The target is a histidine kinase from Bacteroidota.

Target sequence: MDYKEYRKFAHDVKNHLTGASLQVQVLSMLLGEEQKDRIAQVADEIQKAGDKIADFQQKVKAAQQSSEDSKK

Starting binder sequence: QLRERSSRESILEILRRAVEKFRKFRRKAKEAEEDDDDDDFLSEIAEVFLRVLELLMVIAEENPGQNDQIREPIKNLLKIFLDVARWAA

Here is the predicted structure of the unmutated complex.
């Protein structure tokens, strides 16, 4: 995958996941205490998705820089 | 008359269709990743989304009186997940 394309994807998805975290906060406000643990699990899963995207972005960036360096 | 078709598919029906879409996405991601052990990124994202959808289904089942109120934030979450999945397709 091209790093330029992945960089745009990662930026867009990070913005989307911020929006998702806001929706989880809305759910937390609308639901009772008995759903608090499930809501926390939802928030945690969304954070995991963000972490995986950030990790993959670093791998793609490293591969792109290695290619550019060898071109010199 | 019968012109007023309910546009209010239940949130559980919406979530079930989303689960089926993300199960299919996960299968395709796993097939694409068979040759690269370091590239399980898409299937892991699909697993995350599926766990969220299952949690949301339980929330909706346990809170039927609040389904109208939680409908929009759930639909917004699904749109976000689908937008992410469309990039991967």
């Amino acid at each position: 995958m091209d790093y330029k394309e992945y960089r745009k994807f990662a930026h867009d998805v990070k913005n989307h996941l911020t929006g998702a975290s806001l929706q989880v906060q809305v759910l937390s406000m609308l639901l009772g205490e008995e759903q608090k643990d499930r809501i926390a699990q939802v928030a945690d899963e969304i954070q995991k998705a963000g972490d995986k995207i950030a990790d993959f972005q670093q791998k793609v960036k490293a591969a792109q820089q290695s290619s550019e360096d060898s071109k010199k | 008359q019968l012109r007023e078709r309910s546009s209010r598919e239940s949130i559980l029906e919406i979530l079930r269709r989303a689960v089926e879409k993300f199960r299919k996405f996960r299968r395709k991601a796993k097939e694409a990743e068979e040759d690269d052990d370091d590239d399980d990124f898409l299937s892991e994202i699909a697993e995350v989304f599926l766990r969220v959808l299952e949690l949301l289904m339980v929330i909706a089942e346990e809170n039927p009186g609040q389904n109208d109120q939680i409908r929009e934030p759930i639909k917004n979450l699904l749109k976000i997940f689908l937008d992410v999945a469309r990039w991967a397709a």

All structures here, and all verdicts on whether a replacement strengthens, weakens or maintains binding, come from computation rather than measurement.

## Design 1

The binder receives aspartate in place of Glu44, proline in place of Val48, tyrosine in place of Leu56 and alanine in place of Ile70. On the target, Glu44 forms a salt bridge with Lys52, Val48 touches Glu45, Leu56 grazes Leu27, and Ile70 covers Leu27, Leu30 and Leu31.

The combination is computed to be strongly unfavorable, so the starting binder remains the parent sequence, the one on which the next design is built. No reliable binding arrangement emerges. Proline is a likely suspect, since it breaks a helix's backbone hydrogen bonding.

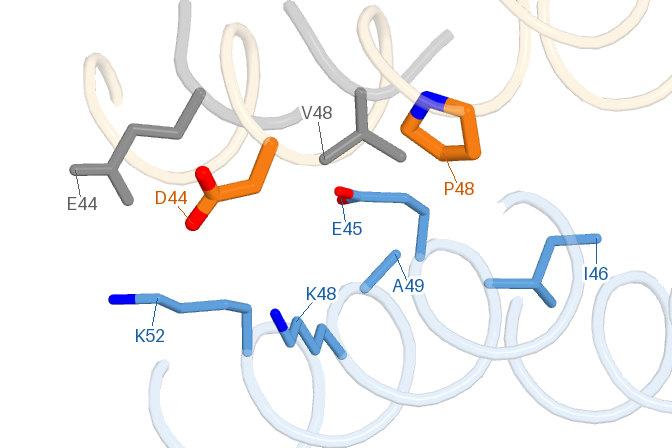
Proline in place of Val48 and aspartate in place of Glu44 near the target's Glu45 and Lys52, with old side chains gray, new ones orange and target residues blue. Throughout, dashed lines are the polar contacts of just the one model drawn; the discussion ignores those that don't recur across predictions.

## Design 2

This design has tyrosine in place of Glu44, valine in place of Ile45, phenylalanine in place of Leu56 and methionine in place of Ile74. Ile45 rests against the target's Ala49 and Lys52, beside the Glu44 salt bridge, while Ile74 and, marginally, Leu56 meet its Leu27.

These replacements are computed to be very unfavorable. Tyr44 still touches Lys52 but cannot pair with its charge, and the shorter Val45 loses steady contact. Those losses may outweigh Phe56's new packing on Leu27 and Val42.

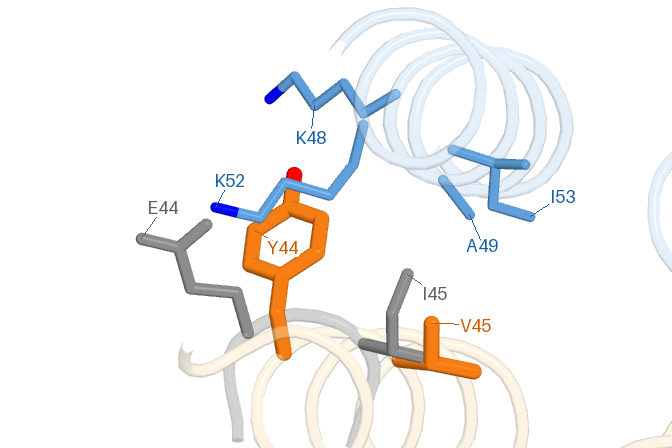
Tyrosine in place of Glu44 and valine in place of Ile45, beside the target's Ala49 and Lys52.

## Design 3

Phenylalanine goes in place of Leu55, which contacts the target's Arg38, Gln41 and Val42, and threonine in place of Ile70, which covers its leucine patch (Leu27, Leu30 and Leu31).

The pair is computed to be unfavorable. Both new residues keep the same partners, so the contacts offer little explanation. Threonine's hydroxyl may suit the oily patch poorly, or the ring may fit awkwardly.

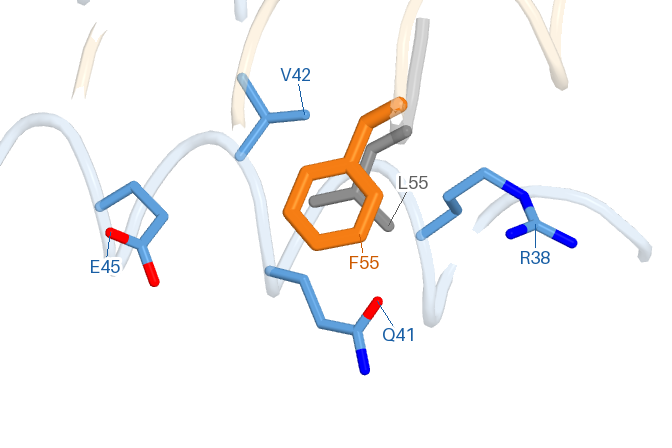
Phenylalanine in place of Leu55, with the target's Arg38, Gln41 and Val42.

## Design 4

Next come glutamine in place of Leu55 and arginine in place of Leu56. The first leucine lies against the target's Arg38, Gln41 and Val42; the second only brushes its Leu27.

The change is computed to be highly unfavorable, and the binder finds no dependable position. Making two neighboring hydrophobic sites polar could disrupt the interface or the binder's own fold.

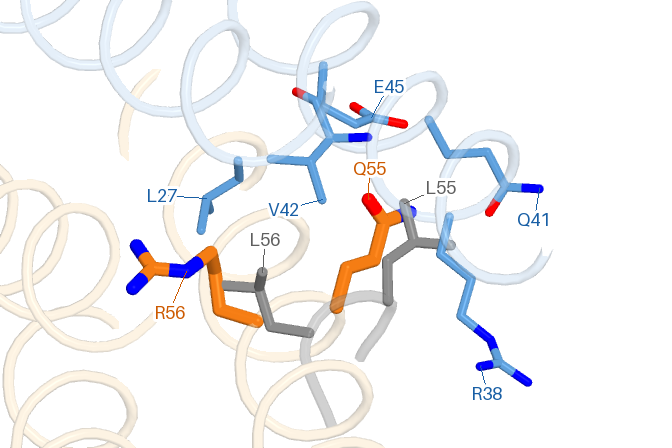
Glutamine in place of Leu55 and arginine in place of Leu56, near the target's Leu27 and Val42.

## Design 5

The binder takes tryptophan in place of Gln66, a loop residue hydrogen-bonded to the backbone of the target's Leu30, and threonine in place of Asp83, which skims the target's His16.

Together they are computed to be unfavorable. Trp66 leans on Leu30 and Leu31, and Thr83 on His16, but the hydrogen bond disappears. Added contact need not mean a better fit.

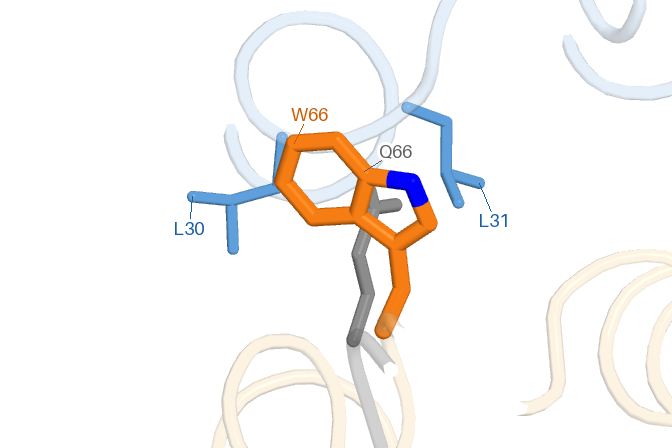
Tryptophan in place of Gln66, beside the target's Leu30 and Leu31.

## Design 6

Here there is isoleucine in place of Leu55, next to the target's Arg38, Gln41 and Val42, and glutamate in place of Gln66, the hydrogen-bond partner of its Leu30.

The effect is computed to be about neutral, and the parent sequence stays. Ile55 keeps all its neighbors, while Glu66 hardly reaches Leu30 and Leu31. The lost hydrogen bond seems dispensable, so it probably does not explain design 5 alone.

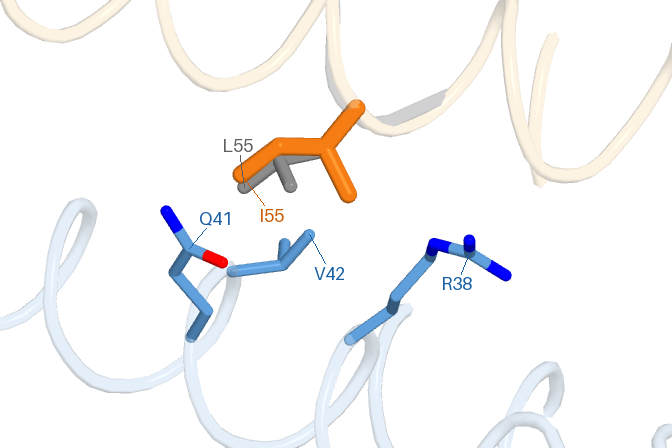
Isoleucine in place of Leu55, among the target's Arg38, Gln41 and Val42.

## Design 7

This design puts isoleucine in place of Val48, which touches only the target's Glu45, and serine in place of Ile80, which lies over its His16, Gly19 and Ala20.

The pair is computed to be favorable and gives the new parent sequence. Ile48 reaches Glu45, Lys48, Ala49 and Lys52; even charged residues offer hydrocarbon stems to pack against. Ser80 hydrogen-bonds to the backbone of His16. Elsewhere, the binder's Phe49 and Phe81 now meet the target's Leu17 and Ile46, respectively. The helices may sit more snugly, though neither replacement can be credited alone.

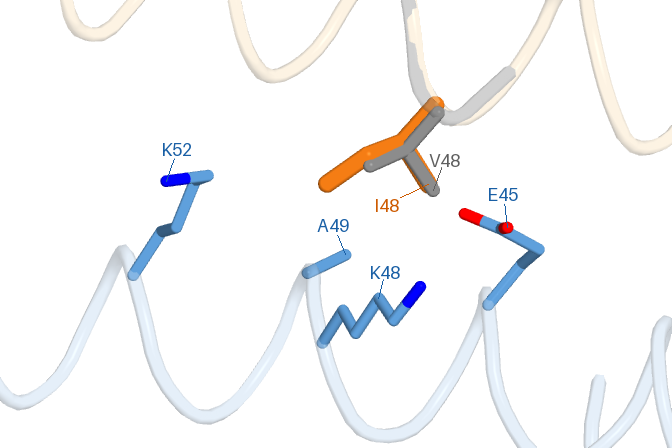
Isoleucine in place of Val48, with the target's Glu45, Lys48, Ala49 and Lys52.

## Design 8

The replacements are glutamate in place of Asp38, valine in place of Ile70, glutamate in place of Lys79 and alanine in place of Asp83. Ile70 covers the target's leucine patch and Asp83 touches its His16; the others make no lasting contact.

The set is computed to be roughly neutral and is not carried forward. Val70 and Ala83 keep the same partners, and Glu38 reaches the target's Met1. Valine probably preserves enough hydrophobic surface for the patch.

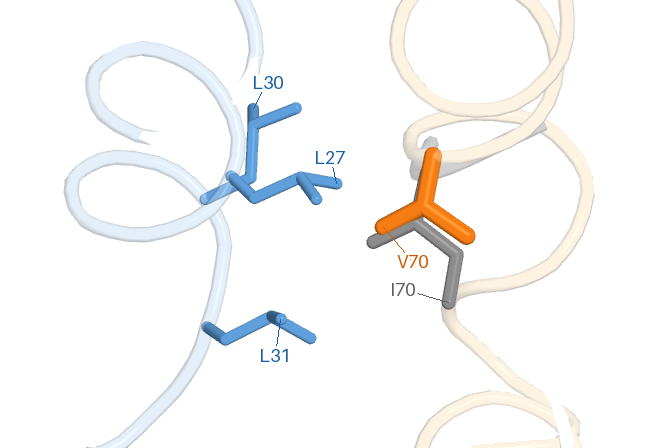
Valine in place of Ile70, against the target's Leu27, Leu30 and Leu31.

## Design 9

This binder carries tyrosine in place of Phe49, lysine in place of Leu56, isoleucine in place of Phe81 and threonine in place of Val84. On the target, Phe49 touches Leu17, Leu56 grazes Leu27 and Val42, Phe81 meets Ile46, and Val84 contacts Val13 and His16.

The result is computed to be strongly unfavorable, with no trustworthy arrangement of the complex. Adding hydroxyls and a charge to a hydrophobic face plausibly costs too much, because burial strips polar groups of water.

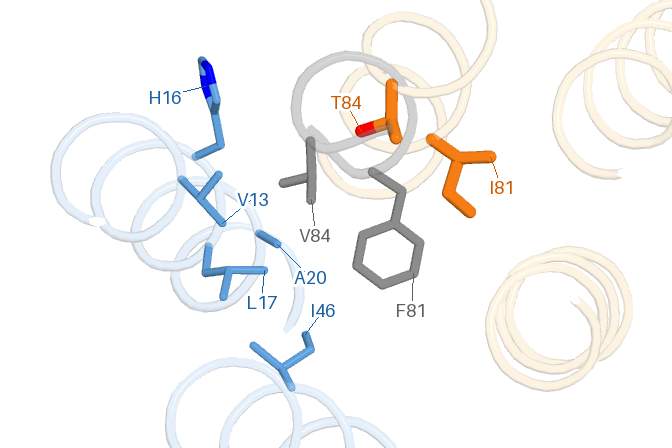
Threonine in place of Val84 and isoleucine in place of Phe81, overlaid on the parent's pose near the target's Val13, His16 and Ile46.

## Design 10

Tryptophan goes in place of Gln69, which brushes the target's Leu30, and aspartate in place of Asn76, which hydrogen-bonds to its Gln23.

This is computed to be unfavorable. Trp69 settles on Leu30, but Asp76 touches Gln23 without the hydrogen bond. Unlike asparagine, charged aspartate cannot donate one, which may matter here.

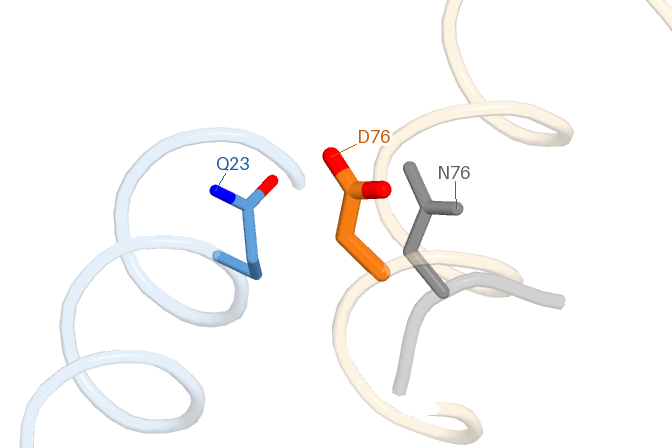
Aspartate in place of Asn76, beside the target's Gln23.

## Design 11

The design has phenylalanine in place of Val52, glutamine in place of Leu55, threonine in place of Glu62 and glutamate in place of Ile70. On the target, Val52 touches Glu45, Leu55 meets Gln41 and Val42, and Ile70 covers the leucine patch. Glu62 hydrogen-bonds to Gln35 and forms a salt bridge with Arg38.

The combination is computed to be very unfavorable. Phe52 reaches Val42 and Ile46, and Gln55 hydrogen-bonds to Gln41. However, Thr62 loses the salt bridge and Glu70 scarcely touches the leucines, both plausible costs.

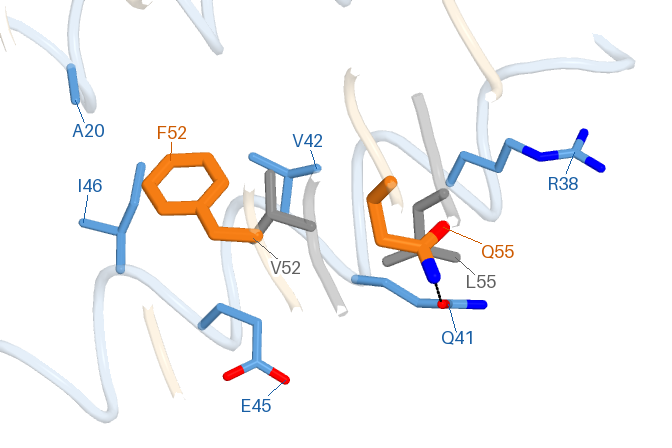
Phenylalanine in place of Val52 and glutamine in place of Leu55, near the target's Gln41, Val42 and Ile46.

## Design 12

Now serine stands in place of Phe41, which nestles among the target's Tyr6, Phe9, Lys52, Ile53 and Phe56, and tryptophan in place of Glu62, the partner of its Gln35 and Arg38.

The two are computed to be unfavorable. Ser41 retains only Lys52 and Phe56, and Trp62 makes neither polar bond. Vacating the aromatic cluster and losing the charge pair probably both hurt.

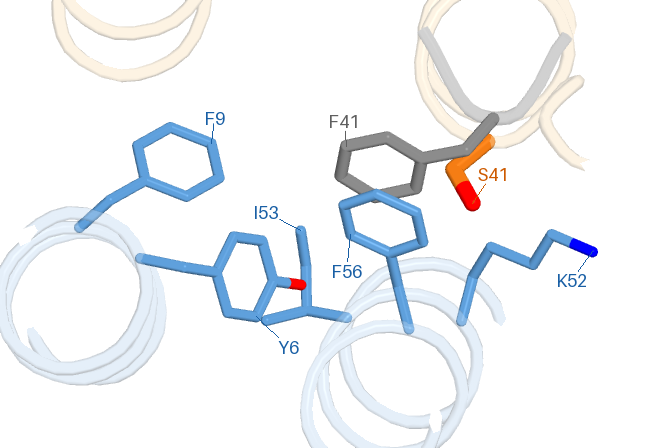
Serine in place of Phe41, with the target's Tyr6, Phe9, Lys52, Ile53 and Phe56.

## Design 13

The binder gets glutamine in place of Ile59, which contacts the target's Leu31, Arg38 and Ile39, and phenylalanine in place of Val84, which touches its Val13 and His16.

This design is computed to be unfavorable. Gln59 hydrogen-bonds to Arg38 but leaves Ile39, and Phe84 meets Ile53 instead. The binder's Phe41 also loses the target's Phe9, and Glu62 its bond to Gln35, suggesting a shifted fit.

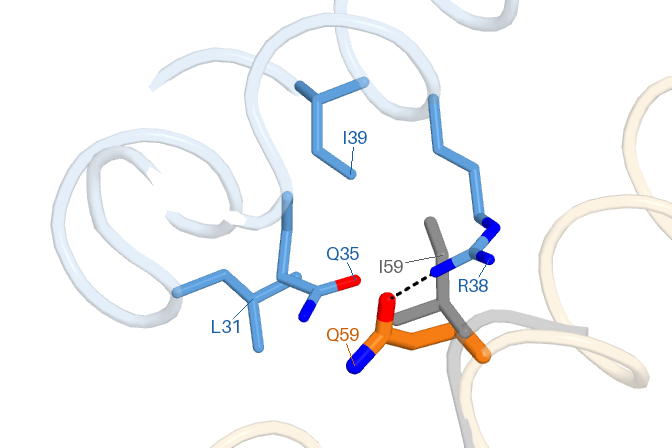
Glutamine in place of Ile59, among the target's Leu31, Gln35, Arg38 and Ile39.

## Design 14

This design uses phenylalanine in place of Arg51, valine in place of Leu55, alanine in place of Val58 and lysine in place of Ile59. Arg51 forms a salt bridge with the target's Glu45, and the others line its surface around Leu31, Arg38, Ile39, Gln41 and Val42.

The set is computed to be highly unfavorable. Phe51 forfeits the salt bridge, Ala58 falls out of contact, and Lys59 leaves Arg38 and Ile39. Repulsion between lysine and Arg38 may add to the damage.

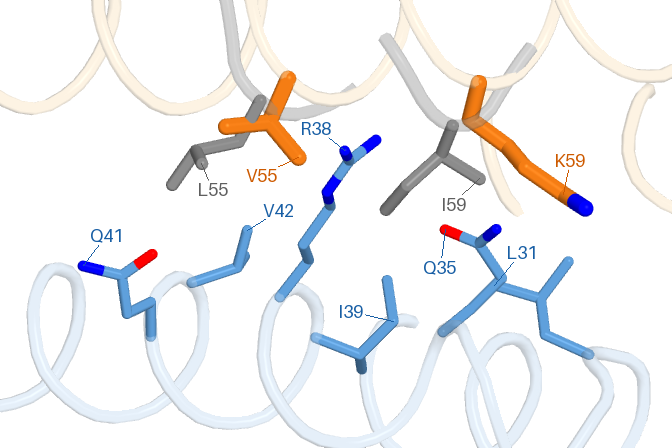
Lysine in place of Ile59 and valine in place of Leu55, near the target's Leu31, Arg38 and Val42.

## Design 15

The replacements are lysine in place of Ser7, isoleucine in place of Leu55, leucine in place of Ile74 and alanine in place of Leu78. Leu55 touches the target's Gln41 and Val42, and Ile74 its Leu27; the other two have no stable target contact.

Computed to be favorable, this design becomes the parent sequence. Ile55 adds Arg38, Leu74 keeps Leu27, and Lys7 and Ala78 stay off the interface. The binder's Phe25 now reaches the target's Phe9, and Leu42 its Tyr6 and Phe9. Subtle repacking may be responsible, but those contacts also appear in design 11, and Ile55 brings no net gain in design 6, so the cause remains uncertain.

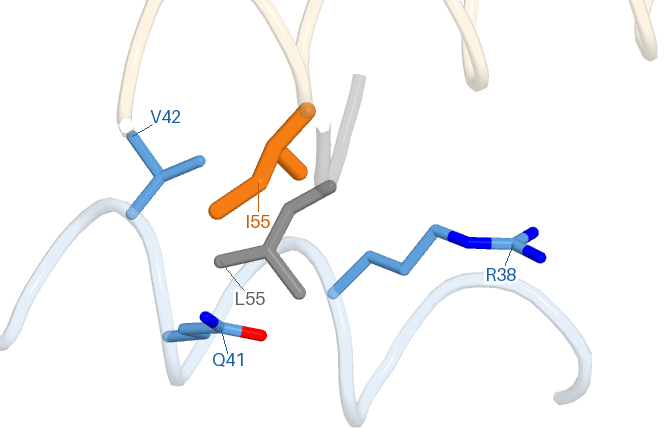
Isoleucine in place of Leu55, beside the target's Arg38, Gln41 and Val42.

## Design 16

Here the binder has methionine in place of Phe25, asparagine in place of Leu77, leucine in place of Ser80 and phenylalanine in place of Trp87. On the target, Phe25 touches Phe9, Leu77 covers Ala20, Gln23 and Val24, and Ser80 hydrogen-bonds to His16. Trp87 lies along Lys8, Phe9 and Asp12, hydrogen-bonding to the last.

These changes are computed to be strongly unfavorable. Met25 and Asn77 largely lose contact, and neither Leu80 nor Phe87 has a side chain capable of the old hydrogen bond. The cost is probably shared.

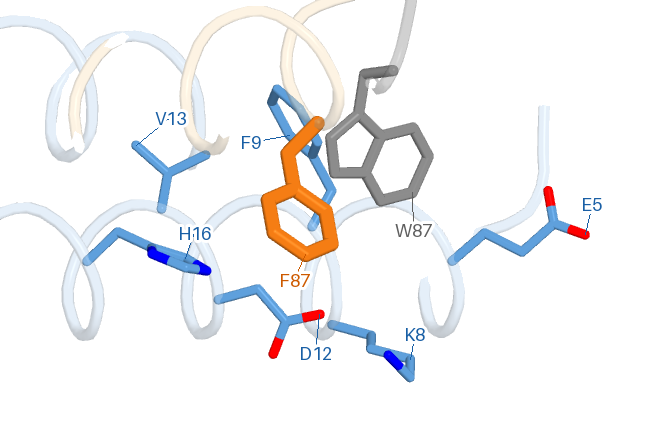
Phenylalanine in place of Trp87, with the target's Lys8, Phe9, Asp12 and His16.

## Design 17

Leucine goes in place of Ile45, which sits against the target's Phe9, Ala49 and Ile53, and aspartate in place of Glu62, which binds its Gln35 and Arg38.

The pair is computed to be unfavorable. Leu45 keeps its neighbors and Asp62 the salt bridge, but the hydrogen bonds to Gln35 and, from Ser80, to His16 vanish. Aspartate may be too short to serve both partners.

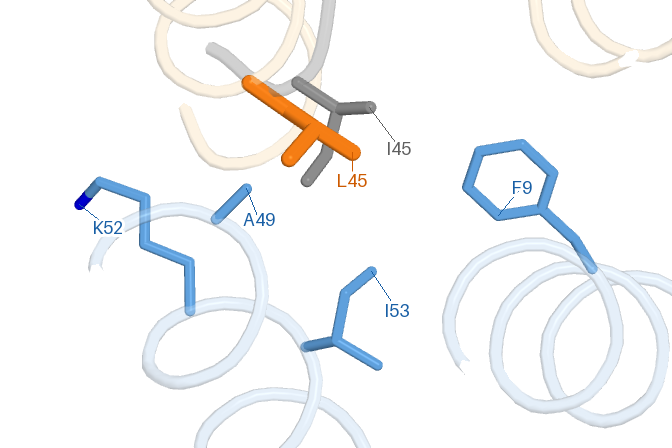
Leucine in place of Ile45, among the target's Phe9, Ala49 and Ile53.

## Design 18

This design places glutamate in place of Gln69, which touches the target's Leu30, and alanine in place of Ile70, which spans its leucine patch.

The outcome is computed to be unfavorable. Glu69 still meets Leu30, but Ala70 only skims the patch, probably because a methyl group is too small to cover it.

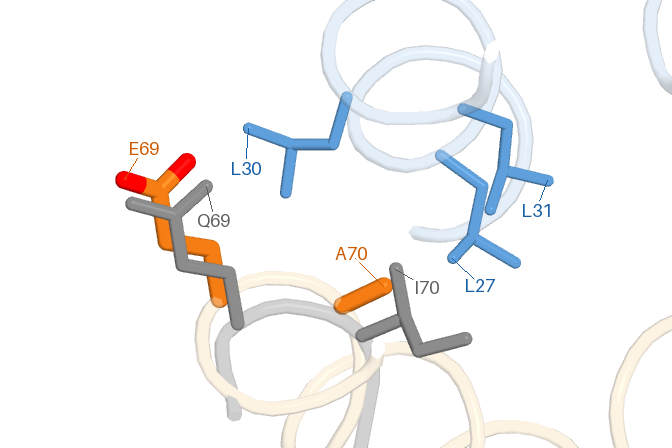
Alanine in place of Ile70 and glutamate in place of Gln69, near the target's Leu27, Leu30 and Leu31.

## What this target wants

Design 15 is the best overall in predicted binding. It carries Ile48 and Ser80 from design 7, plus Lys7, Ile55, Leu74 and Ala78.

Final binder sequence: QLRERSKRESILEILRRAVEKFRKFRRKAKEAEEDDDDDDFLSEIAEIFLRVLEILMVIAEENPGQNDQIREPLKNLAKSFLDVARWAA

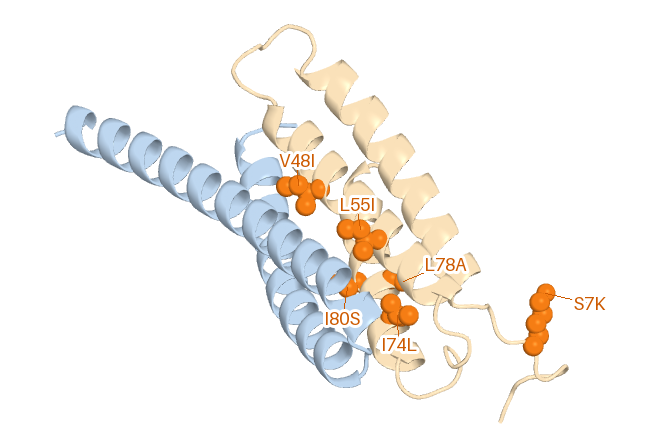
The final complex, with the target pale blue, the binder pale orange and side chains that differ from the start as orange spheres.

The predictions favor a largely hydrophobic face on the binder's second and third helices, although replacements are always tried in groups and individual preferences are inferred. Phe41 and Ile45 fill the target's cluster around Phe9 and Ile53. Ile48, Ile55 and Ile59 supply branched side chains along the helix bearing its Arg38, Val42 and Ala49. Isoleucine or valine at 70 covers the leucine patch, with Leu74 and Leu77 nearby.

Around this face, the predictions favor matched polar partners, binder first: Glu44 with Lys52, Arg51 with Glu45, Glu62 with Gln35 and Arg38, Asn76 with Gln23, Ser80 with His16, and Trp87 with Asp12. They argue against proline within a helix, polar residues at 55, 59, 70 or 77, shrinking 41 or 45, and trading a salt bridge for bulk. Leu56 is also worth keeping despite its slight contact, since every design that replaces it is computed to be strongly unfavorable.